Side-chain changes in a minibinder against AhpD

The target was the bacterial alkyl hydroperoxide reductase AhpD.

Target sequence: MATVKLVDENTPDPRVRAIFEDIKATKKIDRVPNIWRALATNPEHLELCWTRLKAIMRPGKIDLLTKEIIALAVSVTNGCTYCINSHTAAVKKLGLDNEALGEVLAVVGLYNQMNRLADAYQVEPDVRPEP

Starting binder sequence: NFPGAEALIDELWDFNMDPDIDIPSGIAIAEQFVARFDGYIARANRLLRESSDPADREYYESERFGFKSNRNALRYYIRNAKKQQ

A model of the two together, with the target as the first chain:
Amino acid sequence: MATVKLVDENTPDPRVRAIFEDIKATKKIDRVPNIWRALATNPEHLELCWTRLKAIMRPGKIDLLTKEIIALAVSVTNGCTYCINSHTAAVKKLGLDNEALGEVLAVVGLYNQMNRLADAYQVEPDVRPEP
Amino acid sequence: NFPGAEALIDELWDFNMDPDIDIPSGIAIAEQFVARFDGYIARANRLLRESSDPADREYYESERFGFKSNRNALRYYIRNAKKQQ
Repeated sequence: MATVKLVDENTPDPRVRAIFEDIKATKKIDRVPNIWRALATNPEHLELCWTRLKAIMRPGKIDLLTKEIIALAVSVTNGCTYCINSHTAAVKKLGLDNEALGEVLAVVGLYNQMNRLADAYQVEPDVRPEP
Repeated sequence: NFPGAEALIDELWDFNMDPDIDIPSGIAIAEQFVARFDGYIARANRLLRESSDPADREYYESERFGFKSNRNALRYYIRNAKKQQ
């Protein structure tokens, strides 16, 4: 159960309603996702989060599939079930098949392990980017 | 520089977010996007051949990288969508 009462997607608050309609229009969905309804308990914060998401996730030098794979990797590492489901759906919609998804998750698992090992041994960096 | 590139990106995002496109239509639309990105890559290549200014060249190379990145993702989408036909 959510820790806040989710704002009704048909809220009379005109600022929140406009943002909810923009979310649905941008994502091409007919329901406002739960995370946005939770964020709407603070309308200023909702607007900042939505504006930032659009600016960052718009395809740019990095394509949207790659951005969603990065988001999935962060979600798996942090154990966010909500985010894992959202980003898995997104990468599949963008064309990632099950074999490729398995490869992504294998990389995530490997480097979570390697990160733990490097920190456990407190190894000093000895491979650096060139200036 | 690259007239129409921002509109292309907006259209691409709109396509990426559309849940209702059937597979044959999705392939056809993605192929059109590939052709448009190929056009911008060719334009970037021309600008690089014609420019000696280091700042301009850095800008053209950076834009070309982004066009290639997006085109390659579309090619991957097309390849996998064709397997489902």

None of these binders was made or assayed; all structures and binding effects are predictions.

1. The first candidate carried G39A, at a helix 2 glycine with no lasting target contact. The change was predicted to be harmless but brought no gain, so the starting design remained the incumbent. Ala39 also stayed clear of the target, which probably explains why its methyl group mattered little.

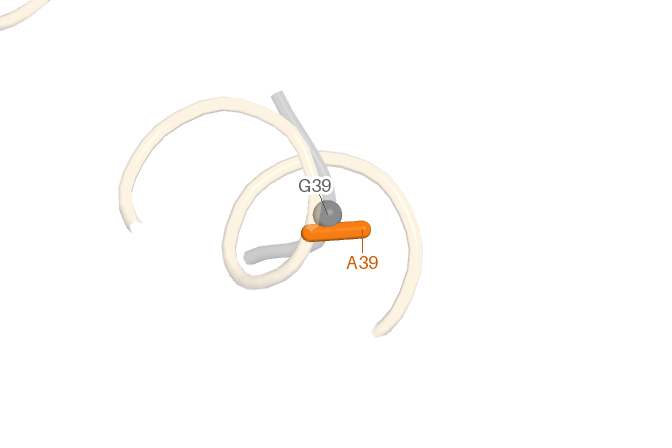
G39A is shown with the old residue gray and the new orange; target residues, blue in other close-ups, are too distant to be drawn. Only one of the repeated predictions is pictured each time, with dashes for its possible hydrogen bonds; the text follows the consensus of the predictions, so the two can differ.

2. M17W and N70Q came together. In helix 1, Met17 lay against target Lys27 and Lys28, its backbone hydrogen-bonded to Lys93; in helix 3, Asn70 bonded to the backbone of target Gly60 and touched Asp63. The pair was predicted to be harmful and was dropped. Gln70 kept the same partners, while Trp17 added target Leu64 but lost the Lys93 bond, and binder Phe65 left target Lys61. Either larger side chain may have disturbed the fit.

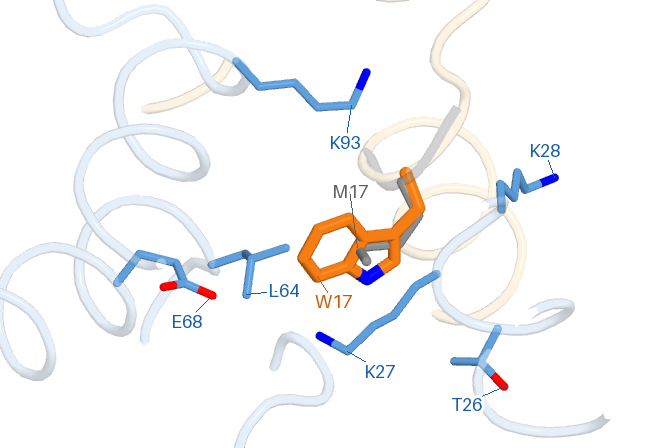
M17W is shown with target Thr26, Lys27, Lys28, Leu64 and Lys93.

3. D10Y and S69Y replaced Asp10 of helix 1, salt-bridged to target Arg58, and Ser69 of helix 3, hydrogen-bonded to target Lys61 and Asp63. Predicted to be very harmful, the candidate was discarded. It could not be placed reliably on the target; lost charge and crowding are both plausible causes.

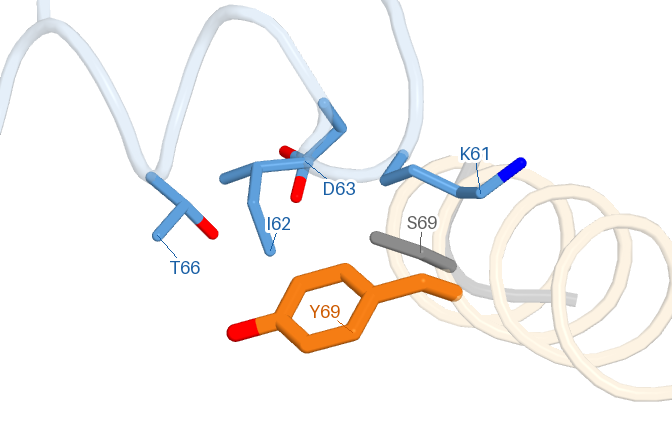
S69Y is shown with target Lys61, Ile62, Asp63 and Thr66.

4. W13Q removed a helix 1 ring that rested on target Thr26, Lys54, Arg58 and Pro59. The prediction was that this was harmless, and the incumbent stayed. Gln13 still touched target Arg58 and Pro59 and hydrogen-bonded to the Met57 backbone. That bond may have offset the smaller contact surface and the separation of binder Glu6 and Ile9 from target Arg58.

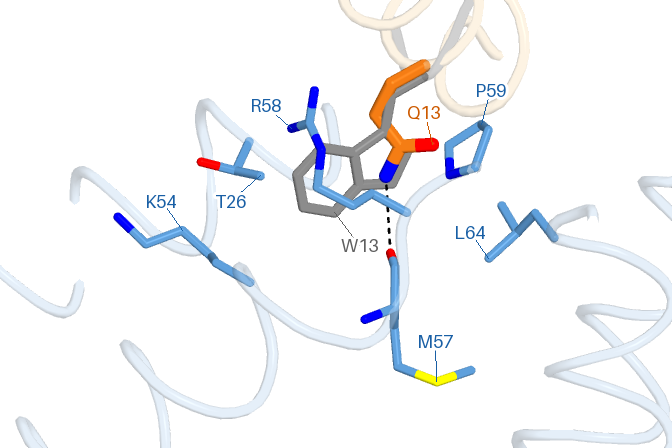
W13Q is shown with target Thr26, Lys54, Met57, Arg58 and Pro59.

5. W13D put aspartate at the same site beside target Arg58 and Pro59. This change was predicted to be severely harmful and was rejected. No dependable binding geometry emerged. Since glutamine was tolerated, the likely problem was a short, charged side chain that is costly to shield from water, rather than loss of the ring.

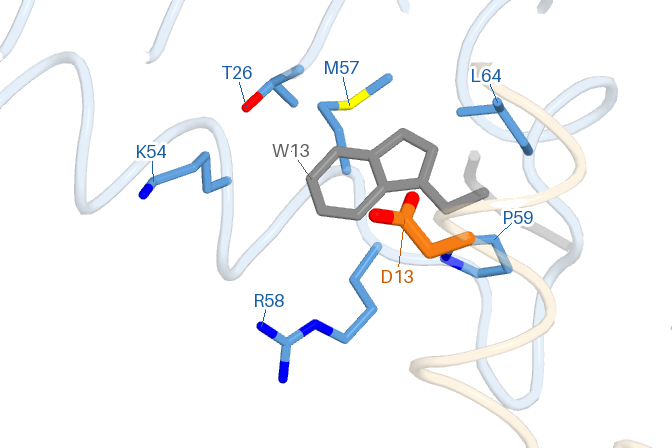
W13D is shown with target Lys54, Met57, Arg58 and Pro59.

6. N70Y replaced the asparagine that bonded to the target's Gly60 backbone and touched Asp63. The incumbent stood, as tyrosine was predicted to be very harmful. The complex was too uncertain to assign contacts, but a rigid ring may not fit so close to the target loop.

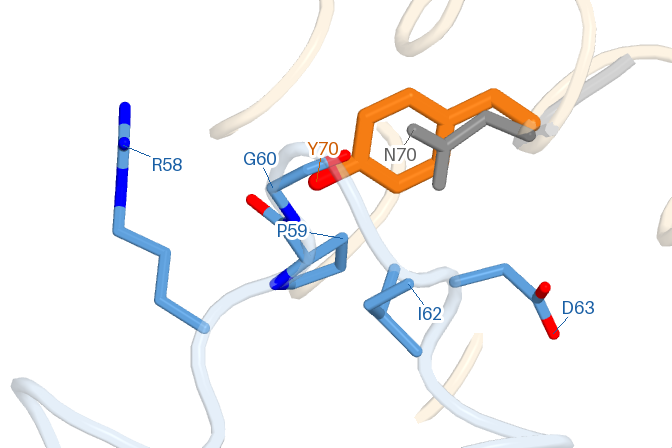
N70Y, overlaid on the earlier design's pose, is shown with target Pro59, Gly60, Ile62 and Asp63.

7. N16Y changed a helix 1 asparagine lying against target Leu64 and Leu94. It was predicted to be helpful, and this candidate became the incumbent. Tyr16 touched both leucines, and binder Tyr77 now reached target Leu94, although binder Pro19 left target Lys28. An aromatic ring probably covers this nonpolar patch better than a small polar amide.

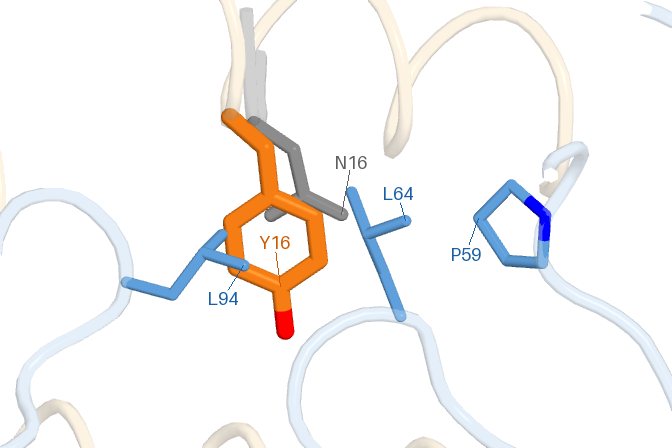
N16Y is shown with target Pro59, Leu64 and Leu94.

8. D10E lengthened the acid paired with target Arg58, while F65Q replaced a helix 3 ring lying along target Lys61. Together they were predicted to be harmful, and neither was kept. Glu10 preserved the salt bridge, but Gln65 made no stable contact. Binder Glu6 and Ile9 lost target Arg58, while binder Leu12 gained target Pro59. Either change could have been responsible.

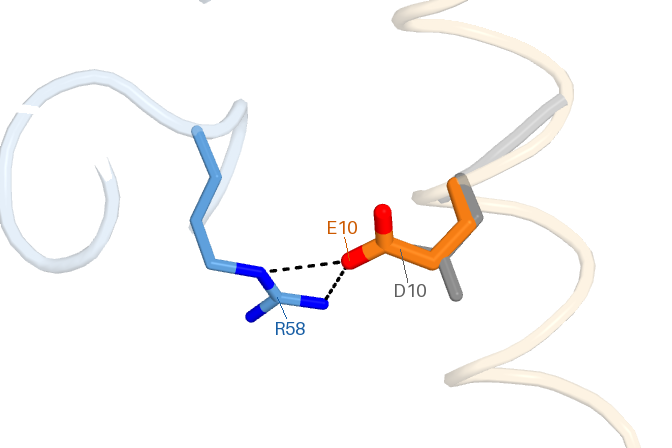
D10E is shown with target Arg58.

9. P54A altered a helix 3 proline that had no persistent target partner. The predicted effect was harmless, and the incumbent was retained. Ala54 likewise made no lasting contact, suggesting that this position contributes little to recognition.

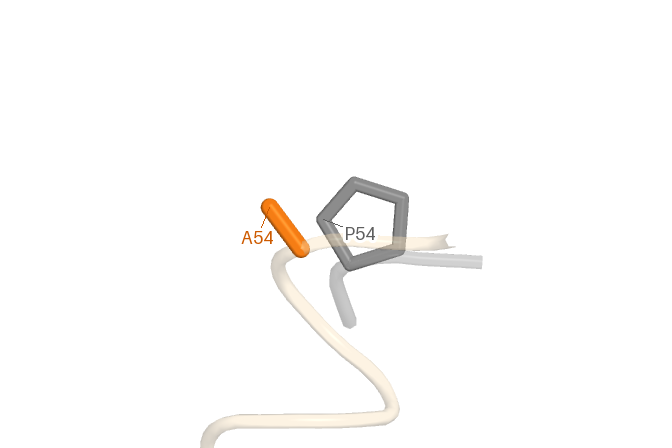
P54A is shown with no target residue near enough to draw.

10. M17Q replaced the methionine against target Lys27 and Lys28, and I29T changed a helix 2 residue outside the interface. The combination was predicted to be helpful, and both changes entered the incumbent. Gln17 kept both lysine contacts, and its backbone bonded to target Lys93; Thr29 stayed out of contact. Binder Asp14 traded packing against target Lys28 for a backbone hydrogen bond, and binder Trp13 left target Thr26. A polar amide may suit these lysine-rich surroundings, though neither change was tried alone.

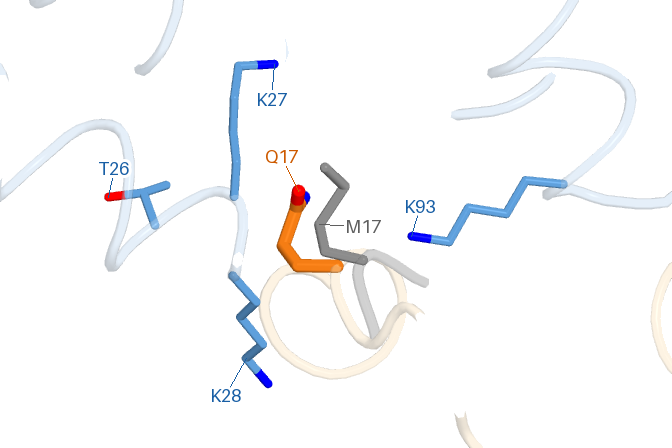
M17Q is shown with target Thr26, Lys27, Lys28 and Lys93.

11. S62Y exchanged a helix 3 serine that hydrogen-bonded to target Lys61. It was predicted to be harmful and was set aside. Tyr62 leaned against the lysine without that bond, apparently a poor trade.

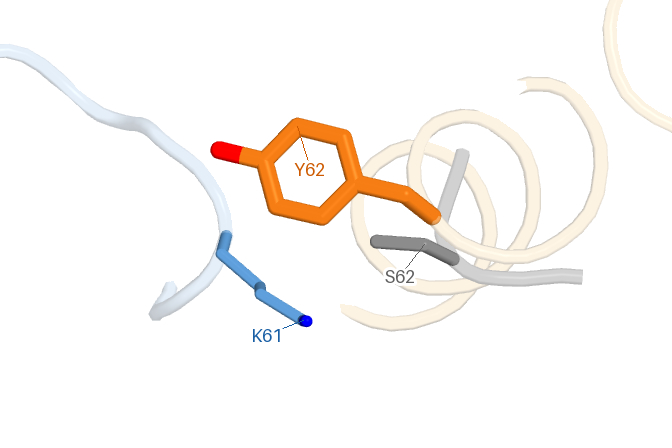
S62Y is shown with target Lys61.

12. A73N and Y76F both fell in helix 3, where Ala73 touched target Asp63 and Tyr76 lay on target Leu65 and Leu96. This pairing, predicted to be very harmful, went no further. Those contacts survived and Phe76 added target Gly95, but binder Gln17 lost its bond to target Lys93 and binder Tyr77 left target Leu94. The larger Asn73 may have displaced the helix, though the missing hydroxyl at position 76 could also matter.

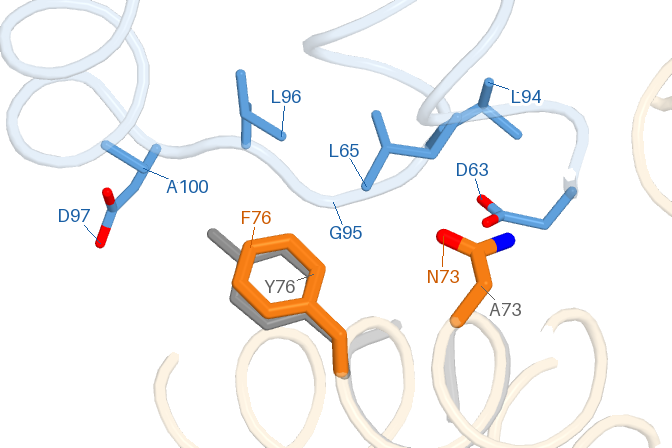
A73N and Y76F are shown with target Asp63, Leu65, Leu94, Gly95 and Leu96.

13. D10W put tryptophan in place of the aspartate salt-bridged to target Arg58. The change was predicted to be strongly harmful, leaving the incumbent in place. Trp10 touched the arginine, but binder Glu6 lost its backbone bond to it. Packing, including a regained contact between binder Trp13 and target Thr26, seemingly could not replace the charge pair.

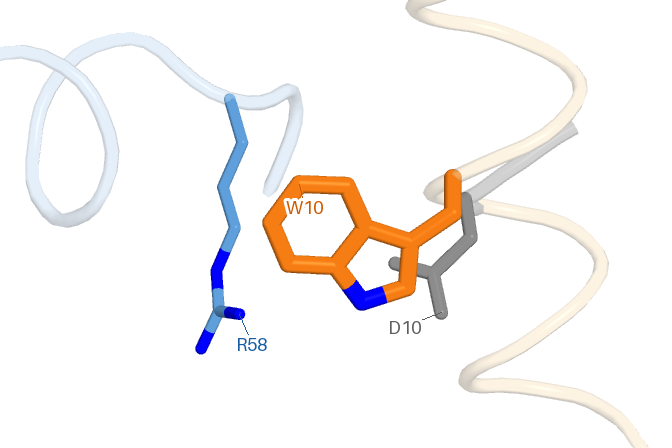
D10W is shown with target Arg58.

14. I9L and Q17W changed helix 1, where Ile9 touched target Arg58 and Pro59, and Gln17 met target Lys27, Lys28 and Lys93. The candidate was predicted to be harmful and was not kept. Leu9 retained only Pro59; Trp17 gained target Thr26 but lost the Lys93 bond. Binder Glu6 also lost its backbone bond to target Arg58, and binder Tyr77 left target Leu94. Both Trp17 candidates lacked the Lys93 bond, hinting at a poor fit, but each carried a second change.

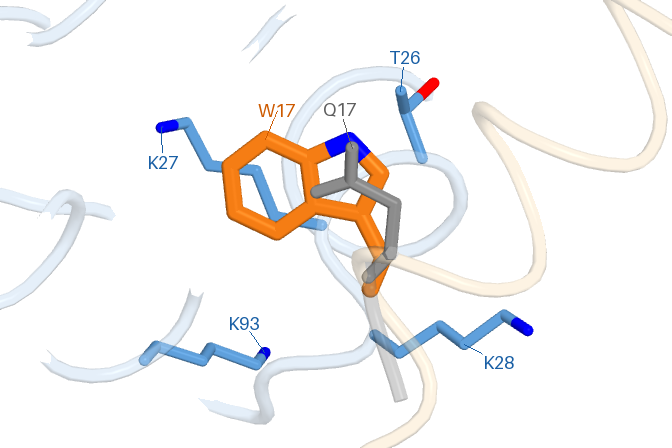
Q17W is shown with target Thr26, Lys27, Lys28 and Lys93.

15. Y77F removed the hydroxyl from a helix 3 ring resting on target Leu94. It was predicted to be very helpful and gave a new incumbent. Phe77 touched the same leucine, so the contacts alone do not explain the gain. Possibly the hydroxyl had been costly to bury beside a nonpolar side chain.

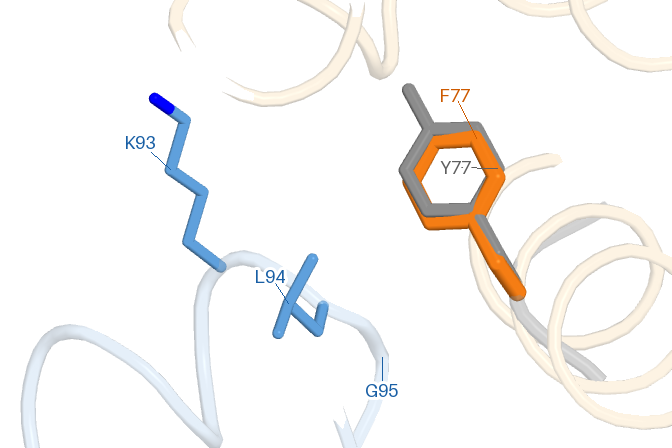
Y77F is shown with target Lys93, Leu94 and Gly95.

16. D10S substituted a small neutral residue for the acid paired with target Arg58. Serine was predicted to be very harmful, so aspartate stayed. Ser10 hydrogen-bonded to the arginine, but the binder's Glu6 backbone bond and Ile9 packing there were lost, and contacts shifted elsewhere. With both small and large neutral replacements faring badly, the negative charge was probably what mattered.

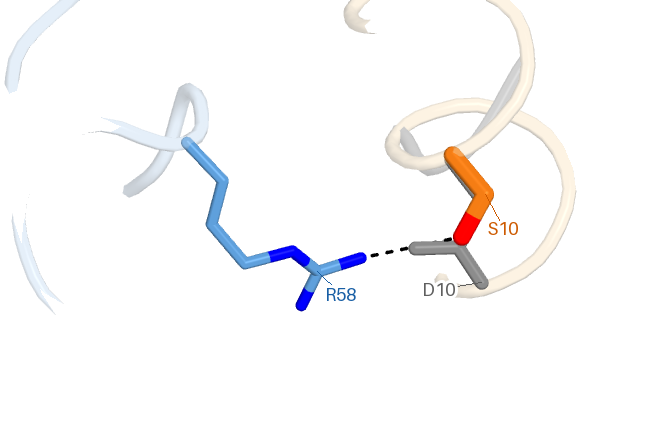
D10S is shown with target Arg58.

17. Y16V shrank the residue that covered target Leu64 and Leu94 and bonded through its backbone to Lys93. The change was predicted to be harmful and was rejected. Val16 kept all three partners, and binder Ser69 gained hydrogen bonds to target Asp63, so no lost contact accounts for the result. Valine may simply cover less of the leucines.

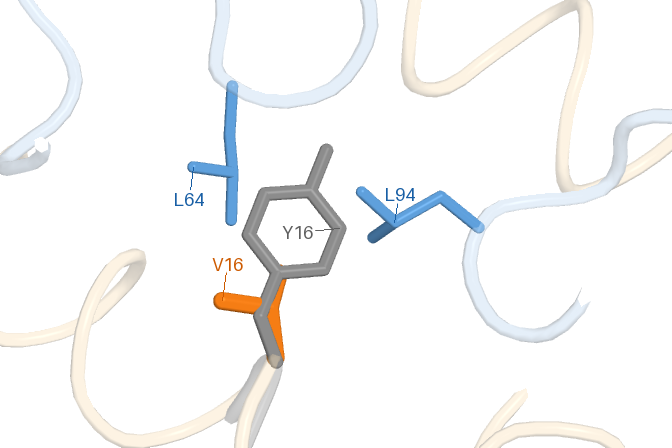
Y16V is shown with target Leu64 and Leu94.

The best design was candidate 15, carrying N16Y, M17Q, I29T and Y77F. It was predicted to bind far better than the starting design, with a confidently modelled interface.

Final binder sequence: NFPGAEALIDELWDFYQDPDIDIPSGIATAEQFVARFDGYIARANRLLRESSDPADREYYESERFGFKSNRNALRYFIRNAKKQQ

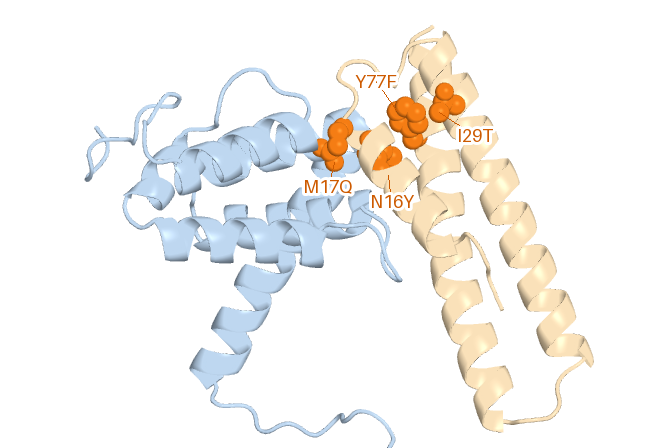
The final complex is shown with the target pale blue, the binder pale orange and the side chains changed from the start as orange spheres.

Against this target, the predictions favored an acid at binder position 10, facing target Arg58, and aromatic rings over the leucines: binder Tyr16 on target Leu64 and Leu94, and binder Phe77 on target Leu94. Binder position 13 accepted tryptophan or glutamine beside target Pro59. Glutamine at 17 appeared to suit the target's lysines, though it was favored only together with Thr29.

Along the target's Gly60 to Leu65 stretch, the predictions favored keeping binder Ser62 and Asn70 and, on the weaker evidence of paired changes, small residues at 69 and 73 alongside Phe65 and Tyr76. They argued against neutral residues at binder position 10, aspartate at 13, valine at 16, tyrosine at 62 or 70 and, less certainly, tryptophan at 17.